Scientist: The binder covers a largely helical face of trafficking particle complex subunit 6B from Brachionus plicatilis, where aromatic and aliphatic side chains sit among small and polar ones.

The target sequence is: MVPDTYRFTDEIGIMKYVCKELWTSMFSKQIDNLRTNNSGIFVLQDNNFKILSQISDDPNSATTLYYVSFICGMLKGVVSNLGYPNTVTFDIKSTPCCKFQINMSSALVKSSK

The starting binder, a 63-residue minibinder, is: SNLSEEDLEVAALGQKLGEKMVKKIKEESGVNPKEVLKKLRKEFYEIMDEIYEMMIERAEKEN

This is the structural model for those sequences.
């Protein structure tokens, strides 16, 4: 039986794969909250992001920016190579909570008339 | 916040890993995707060590 993430046929399936399978493999937990505007923007929230809890409570430190930039790149690479051009940004208002915004608005041309 | 050239270099390392994850899952037909990701987890942490070395090099240049 082939998992949904193996098919990669829509953006919801991709986000579920990222939030569950990818996150568990890399960080030993799932994303805590997945939100969308139903127009190609997704926000993935991790309330206790492992990397942030281990390095600093300063969300603007060079160390924080390096590691979070790496994760944003990883998300961009996964989603792009599954067929959805995108941009990834992050928001850290209070450590260790981190939000990743994945904007796939241009990629939804396939799903629109 | 503003990202430096070094932050963009780190993002590029991440993008390369993310693209590789998907490529490996597609290429290894008959292999459970979880098993593919477990193999790539080692590479993930190796890249994390590389990022740490980049931070040390940056600090040394600023002395």
């Amino acid at each position: 039986m082939v998992p949904d993430t193996y098919r990669f046929t829509d953006e919801i399936g991709i986000m579920k794969y990222v939030c569950k399978e990818l996150w568990t493999s890399m960080f030993s937990k799932q994303i805590d909250n997945l939100r969308t505007n139903n127009s190609g923007i997704f926000v993935l929230q991790d309330n206790n992001f492992k990397i942030l809890s281990q390095i600093s409570d300063d969300p603007n430190s060079a160390t924080t920016l390096y590691y979070v930039s790496f994760i944003c790149g990883m998300l961009k690479g996964v989603v792009s190579n599954l067929g959805y051009p995108n941009t990834v940004t992050f928001d850290i208002k209070s450590t260790p909570c981190c939000k990743f915004q994945i904007n796939m608005s241009s990629a939804l041309v396939k799903s629109s008339k | 916040s503003n990202l430096s050239e070094e932050d963009l270099e780190v993002a590029a390392l991440g993008q390369k890993l993310g693209e590789k994850m998907v490529k490996k899952i597609k290429e290894e037909s008959g292999v459970n995707p979880k098993e593919v990701l477990k193999k790539l987890r080692k590479e993930f942490y190796e890249i994390m060590d590389e990022i740490y070395e980049m931070m040390i090099e940056r600090a040394e240049k600023e002395n």

Colleague: Both binder helices lie against that face. Every structure and binding effect here is computed, not measured.

Scientist: Take D7N+V10I+F44Y. Binder D7 touches target Y66, V10 touches Y66 and F70, and F44 nestles among M26, F27, F70, I71 and M74. Is this variant better, worse or the same as the start?

Colleague: Worse, by prediction. N7 adds target L65 and S69 and I10 keeps its partners, but Y44 loses I71 and M74. A hydroxyl may suit that greasy patch poorly, though the changes cannot be separated. The start remains our working design.

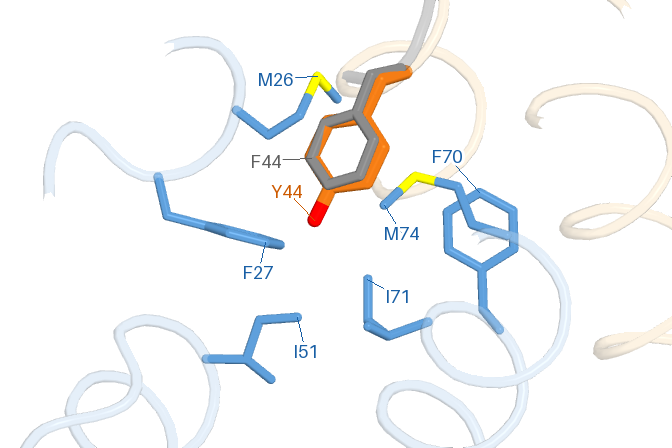
F44Y beside target M26, F27, F70, I71 and M74, with the old side chain gray, the new one orange and target residues blue. Only one of the repeated predictions is pictured each time, with dashes for its possible hydrogen bonds; the discussion ignores those that don't recur across predictions.

Scientist: Binder L17, in the first helix, rests on target F70. Would L17F count as affinity-maturing?

Colleague: Yes, predicted affinity rises. F17 keeps target F70 and also reaches M74, so the broader ring probably covers more hydrophobic surface. This becomes the working design.

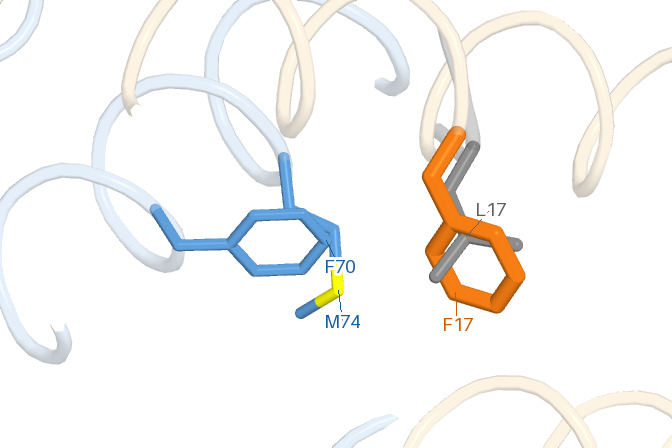
L17F with target F70 and M74.

Scientist: Binder L13 also touches target F70, while I25 grazes target Y17. Would L13E+I25Y bind more weakly or more strongly?

Colleague: More weakly, the predictions suggest. The binder shifts, E13 meets target Y66 instead, and Y25 finds no lasting partner. Binder V10 also leaves F70. A charge beside that ring may be unfavorable, but either change could be responsible.

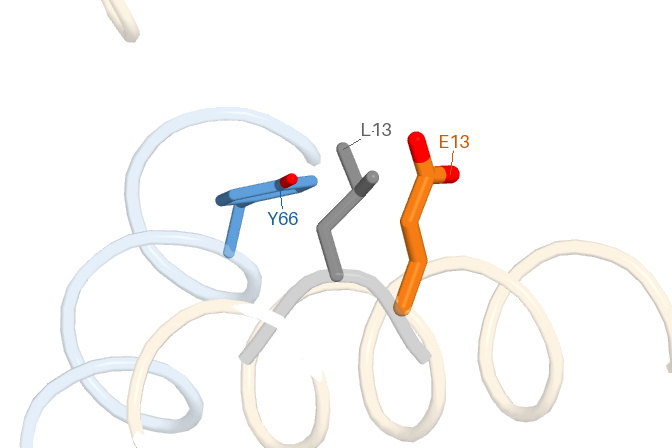
L13E near target Y66, with the old binder overlaid on the new pose.

Scientist: Binder V22 sits against target V78, N81 and L82, and R58 just brushes Y66. Does V22N+R58H tend to improve binding or spoil it?

Colleague: It is expected to spoil it. N22 hydrogen bonds to target N81 and H58 to Y66, but N22 loses V78. The new bonds may not repay the loss of a nonpolar side chain there.

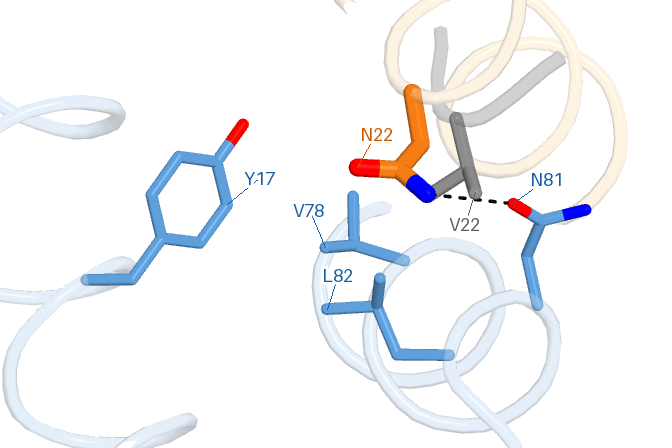
V22N with target V78, N81 and L82.

Scientist: What is the net effect of V22N+Y45E? Binder V22 has those same neighbors, and Y45, in the second helix, hydrogen bonds to the backbone of target M26.

Colleague: A large predicted loss. N22 keeps its neighbors and bonds to the backbone of target V78, but E45 makes no stable contact, and binder R41 loses its bond to target S25's backbone. Losing these anchors plausibly adds to any cost of N22.

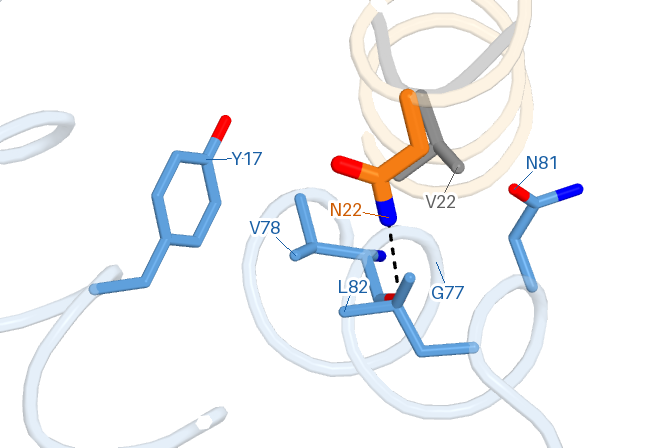
V22N among target G77, V78, N81 and L82.

Scientist: Binder E6 leans on target Y66. Is E6D better, worse or the same?

Colleague: About the same in the prediction. D6 stays against target Y66 and adds a hydrogen bond to it, so either acid seems to fit. The working design keeps E6.

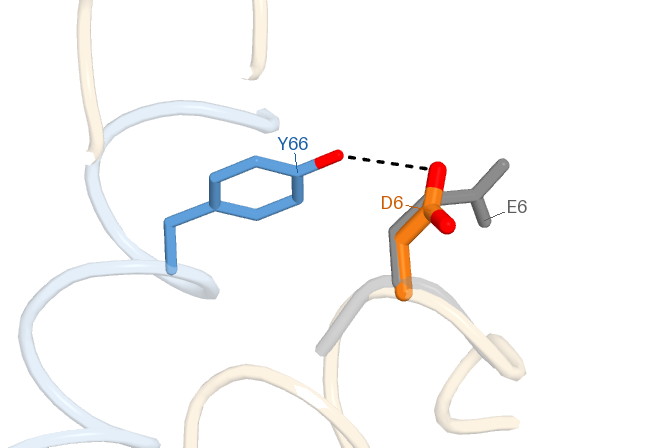
E6D beside target Y66.

Scientist: Binder A11 touches target S69. Would A11N mature affinity?

Colleague: No, predicted affinity stays flat. N11 hydrogen bonds to the backbone of target S69, perhaps merely replacing bonds to water. A11 stays.

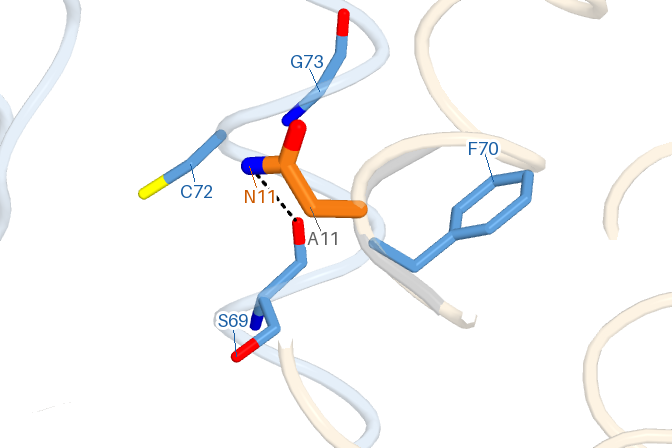
A11N near target S69, F70, C72 and G73.

Scientist: Binder Q15 lies against target G73 and K76, with a backbone-to-backbone hydrogen bond to G73. Would Q15S bind more weakly or more strongly?

Colleague: Probably neither; the predictions are roughly equal. S15 keeps the backbone bond and gives up the packing, suggesting that the long side chain adds little. Q15 stays too.

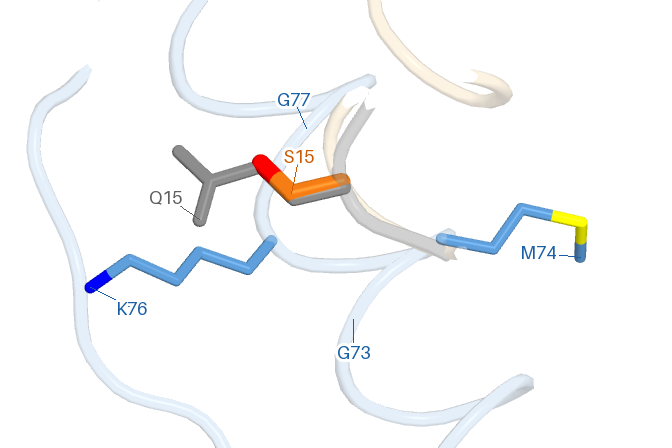
Q15S near target G73, M74, K76 and G77.

Scientist: In the working design, binder D7 touches target L65, G14 makes a backbone bond with M74, and M48 rests on Y67 and F70. Does D7L+G14L+M48I improve binding or spoil it?

Colleague: It spoils predicted binding badly. No reliable bound arrangement emerges, so there are no new contacts to read. Leucine may not fit where glycine lets the helices approach closely, but the other changes could contribute.

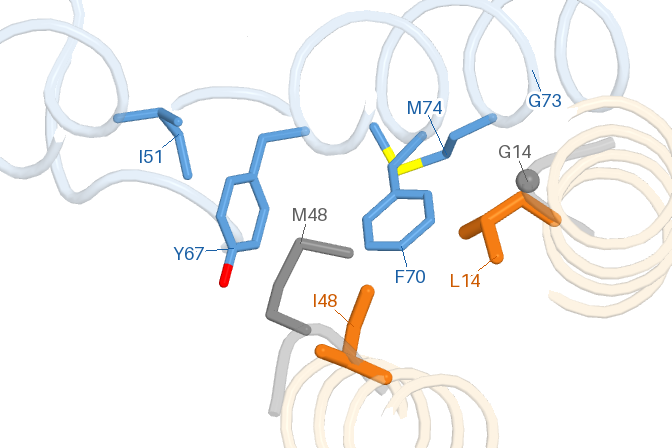
G14L and M48I with target I51, Y67, F70, G73 and M74.

Scientist: Binder G18 only skims target M74, G77 and V78. What is the net effect of G18A?

Colleague: A net loss in predicted binding. A18 presses against those residues, but binder G14 loses its backbone bond, E19 leaves target G77, and M21 leaves target M26. Even a methyl group seems to wedge the helices apart.

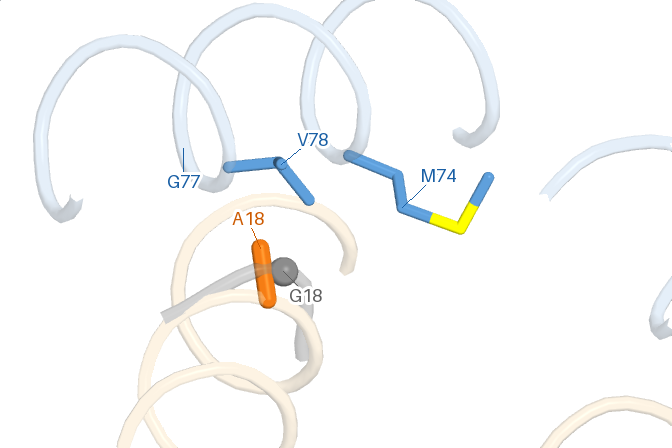
G18A against target M74, G77 and V78.

Scientist: Binder P33 grazes target V2, and F44 sits among target M26, F27, F70, I71 and M74. Is P33Q+F44M better, worse or the same?

Colleague: Better, as modelled, and it becomes the working design. Q33 only brushes target Y17. M44 keeps the old partners except I71, while binder M48 gains target I51 and I71. Flexible methionine may let its neighbor settle in, though P33Q could share the credit.

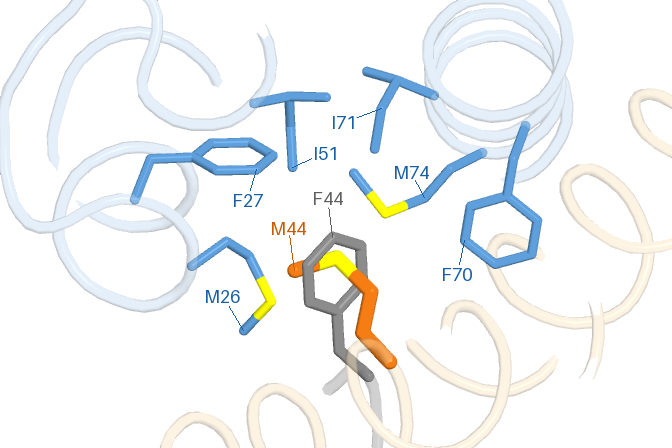
F44M among target M26, F27, I51, F70, I71 and M74.

Scientist: Binder V10 now touches target Y66, S69 and F70, while G30 and Q33 graze target D4 and Y17 respectively. Would V10A+G30S+Q33N mature affinity?

Colleague: No, it erodes predicted affinity. A10 loses target S69, S30 has no lasting contact, and N33 just skims target Y6. Binder I25 also leaves target Y17. Alanine may underfill its spot, but its effect is not isolated.

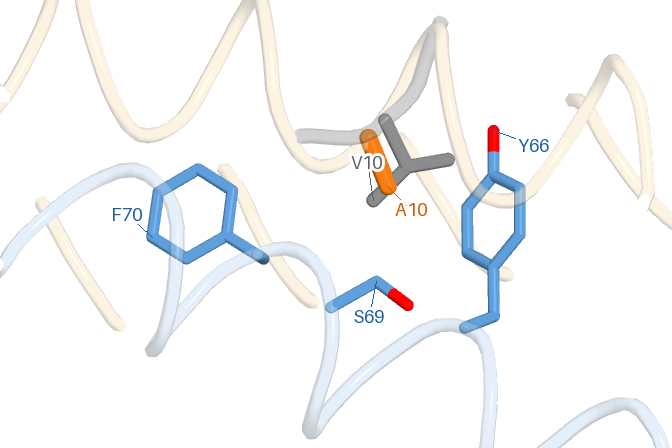
V10A with target Y66, S69 and F70.

Scientist: Binder L13 touches target F70, G30 lies at the fringe near D4, and L37 touches S25. Would L13Q+G30L+L37V bind more weakly or more strongly?

Colleague: More weakly, by prediction. Q13 and V37 keep those partners, L30 gains target P3, and binder I25 again loses target Y17. The contacts offer no clear explanation, although both variants with a polar residue at binder position 13 fare worse.

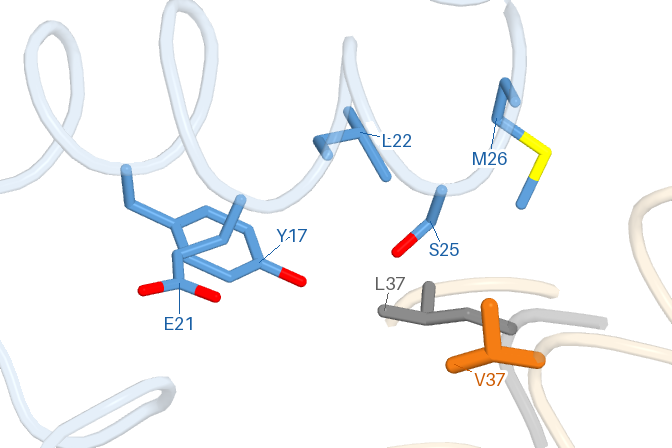
L37V near target Y17, E21, L22, S25 and M26.

Scientist: Binder G30 grazes target D4, I47 rests on F70, and Y52 hardly reaches Y67. Does G30K+I47L+Y52L improve binding or spoil it?

Colleague: It is predicted to improve it, giving a new working design. K30 has no stable partner and L47 keeps target F70. L52 fits against target T63, Y66 and Y67, and binder D49 gains a hydrogen bond to Y67, although some packing elsewhere on Y66 and F70 is lost. Leucine's fit at 52 is a plausible reason, but the changes come together.

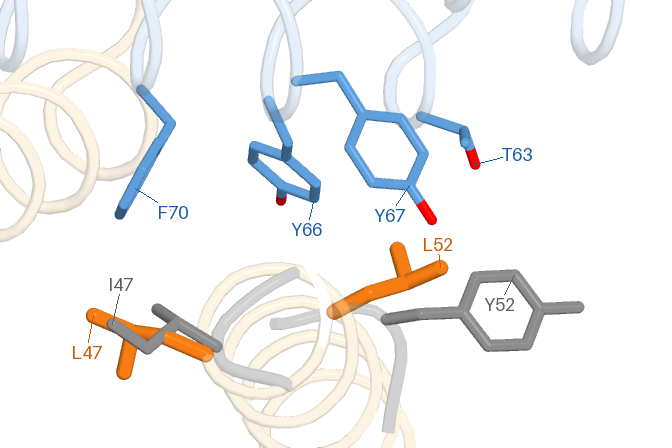
Y52L and I47L with target T63, Y66, Y67 and F70.

Scientist: Binder K26 makes only glancing contact with target N81 and L82. What is the net effect of K26R?

Colleague: Essentially none is predicted. R26 hydrogen bonds to the backbone of target N81, but such a bond at the edge probably competes with water. K26 stays.

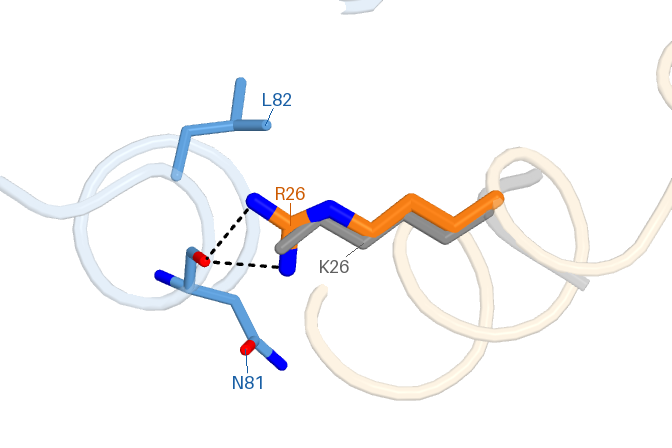
K26R beside target N81 and L82.

Scientist: Binder Q15 contacts target G73 and K76, V22 contacts V78, N81 and L82, and M44 contacts M26, F27 and M74. Is Q15K+V22N+M44W better, worse or the same?

Colleague: Far worse in the prediction, with no dependable placement on the target. Tryptophan may crowd its site, K15 may repel target K76, and N22 also appears in earlier weaker variants. None can be singled out.

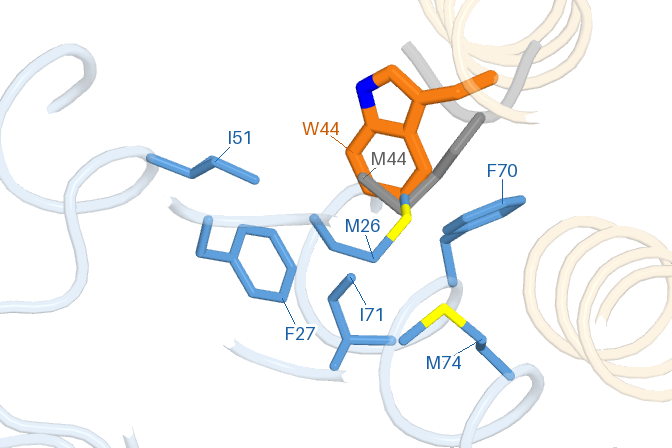
M44W with target M26, F27, I51, F70, I71 and M74.

Scientist: Binder E6 still leans on target Y66. Would E6Y mature affinity?

Colleague: No, predicted affinity falls. Binder Y6 instead reaches target C72 and F90 and hydrogen bonds to the backbone of V88, while binder L3 loses F90 and L52 loses Y67. The ring seems to gain contacts at the expense of existing ones.

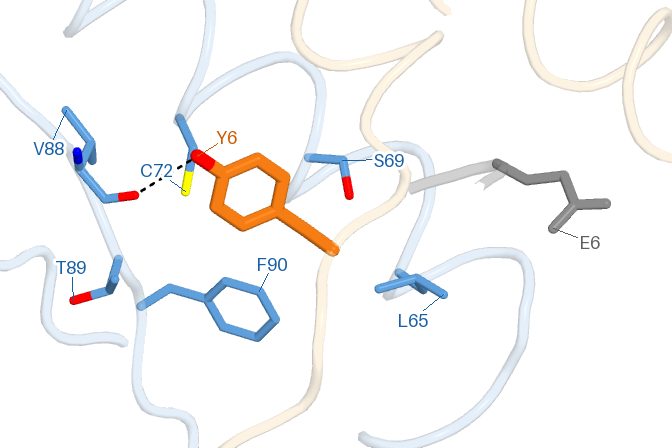
E6Y near target C72, V88 and F90, with the old binder overlaid on the new pose.

Scientist: Which design comes out best overall?

Colleague: The working design carrying L17F+G30K+P33Q+F44M+I47L+Y52L. It is predicted to bind far better than the start, with a confidently modelled interface.

Its sequence is: SNLSEEDLEVAALGQKFGEKMVKKIKEESKVNQKEVLKKLRKEMYELMDEILEMMIERAEKEN

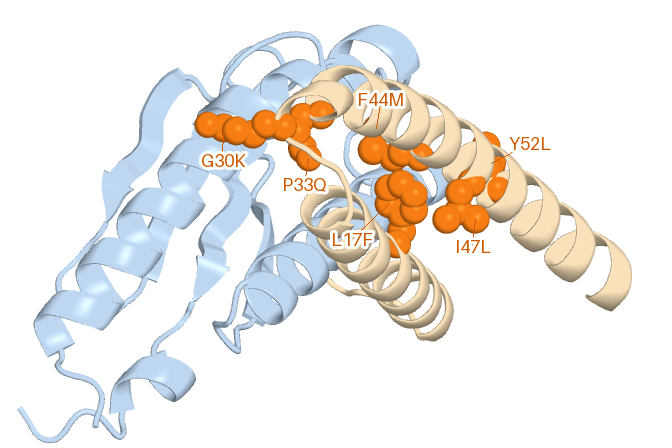
The whole final complex, with the target pale blue, the binder pale orange and side chains that differ from the start as orange spheres.

Scientist: So what does this target want from a binder?

Colleague: The predictions favor well-fitted hydrophobic cover over target M26, Y66, Y67, F70 and M74. Binder F17 has the clearest support, since it helps on its own. Methionine at 44 and leucine at 47 and 52 help as parts of combinations, alongside the retained V10, M21 and M48.

They also favor glycine at binder 18, and probably 14, where the helices run close. Valine at binder 22 appears to suit target V78 and L82, while binder R41 and Y45 supply hydrogen bonds to the backbone of target S25 and M26.

Avoid bulk at those glycines and tyrosine at binder 6. On evidence from combinations only, be wary of polar residues at 13 and 22, glutamate at 45, and tyrosine or tryptophan at 44. Extra hydrogen bonds from binder 6, 11 or 26 bring no predicted gain, so fit appears to matter more than added contacts.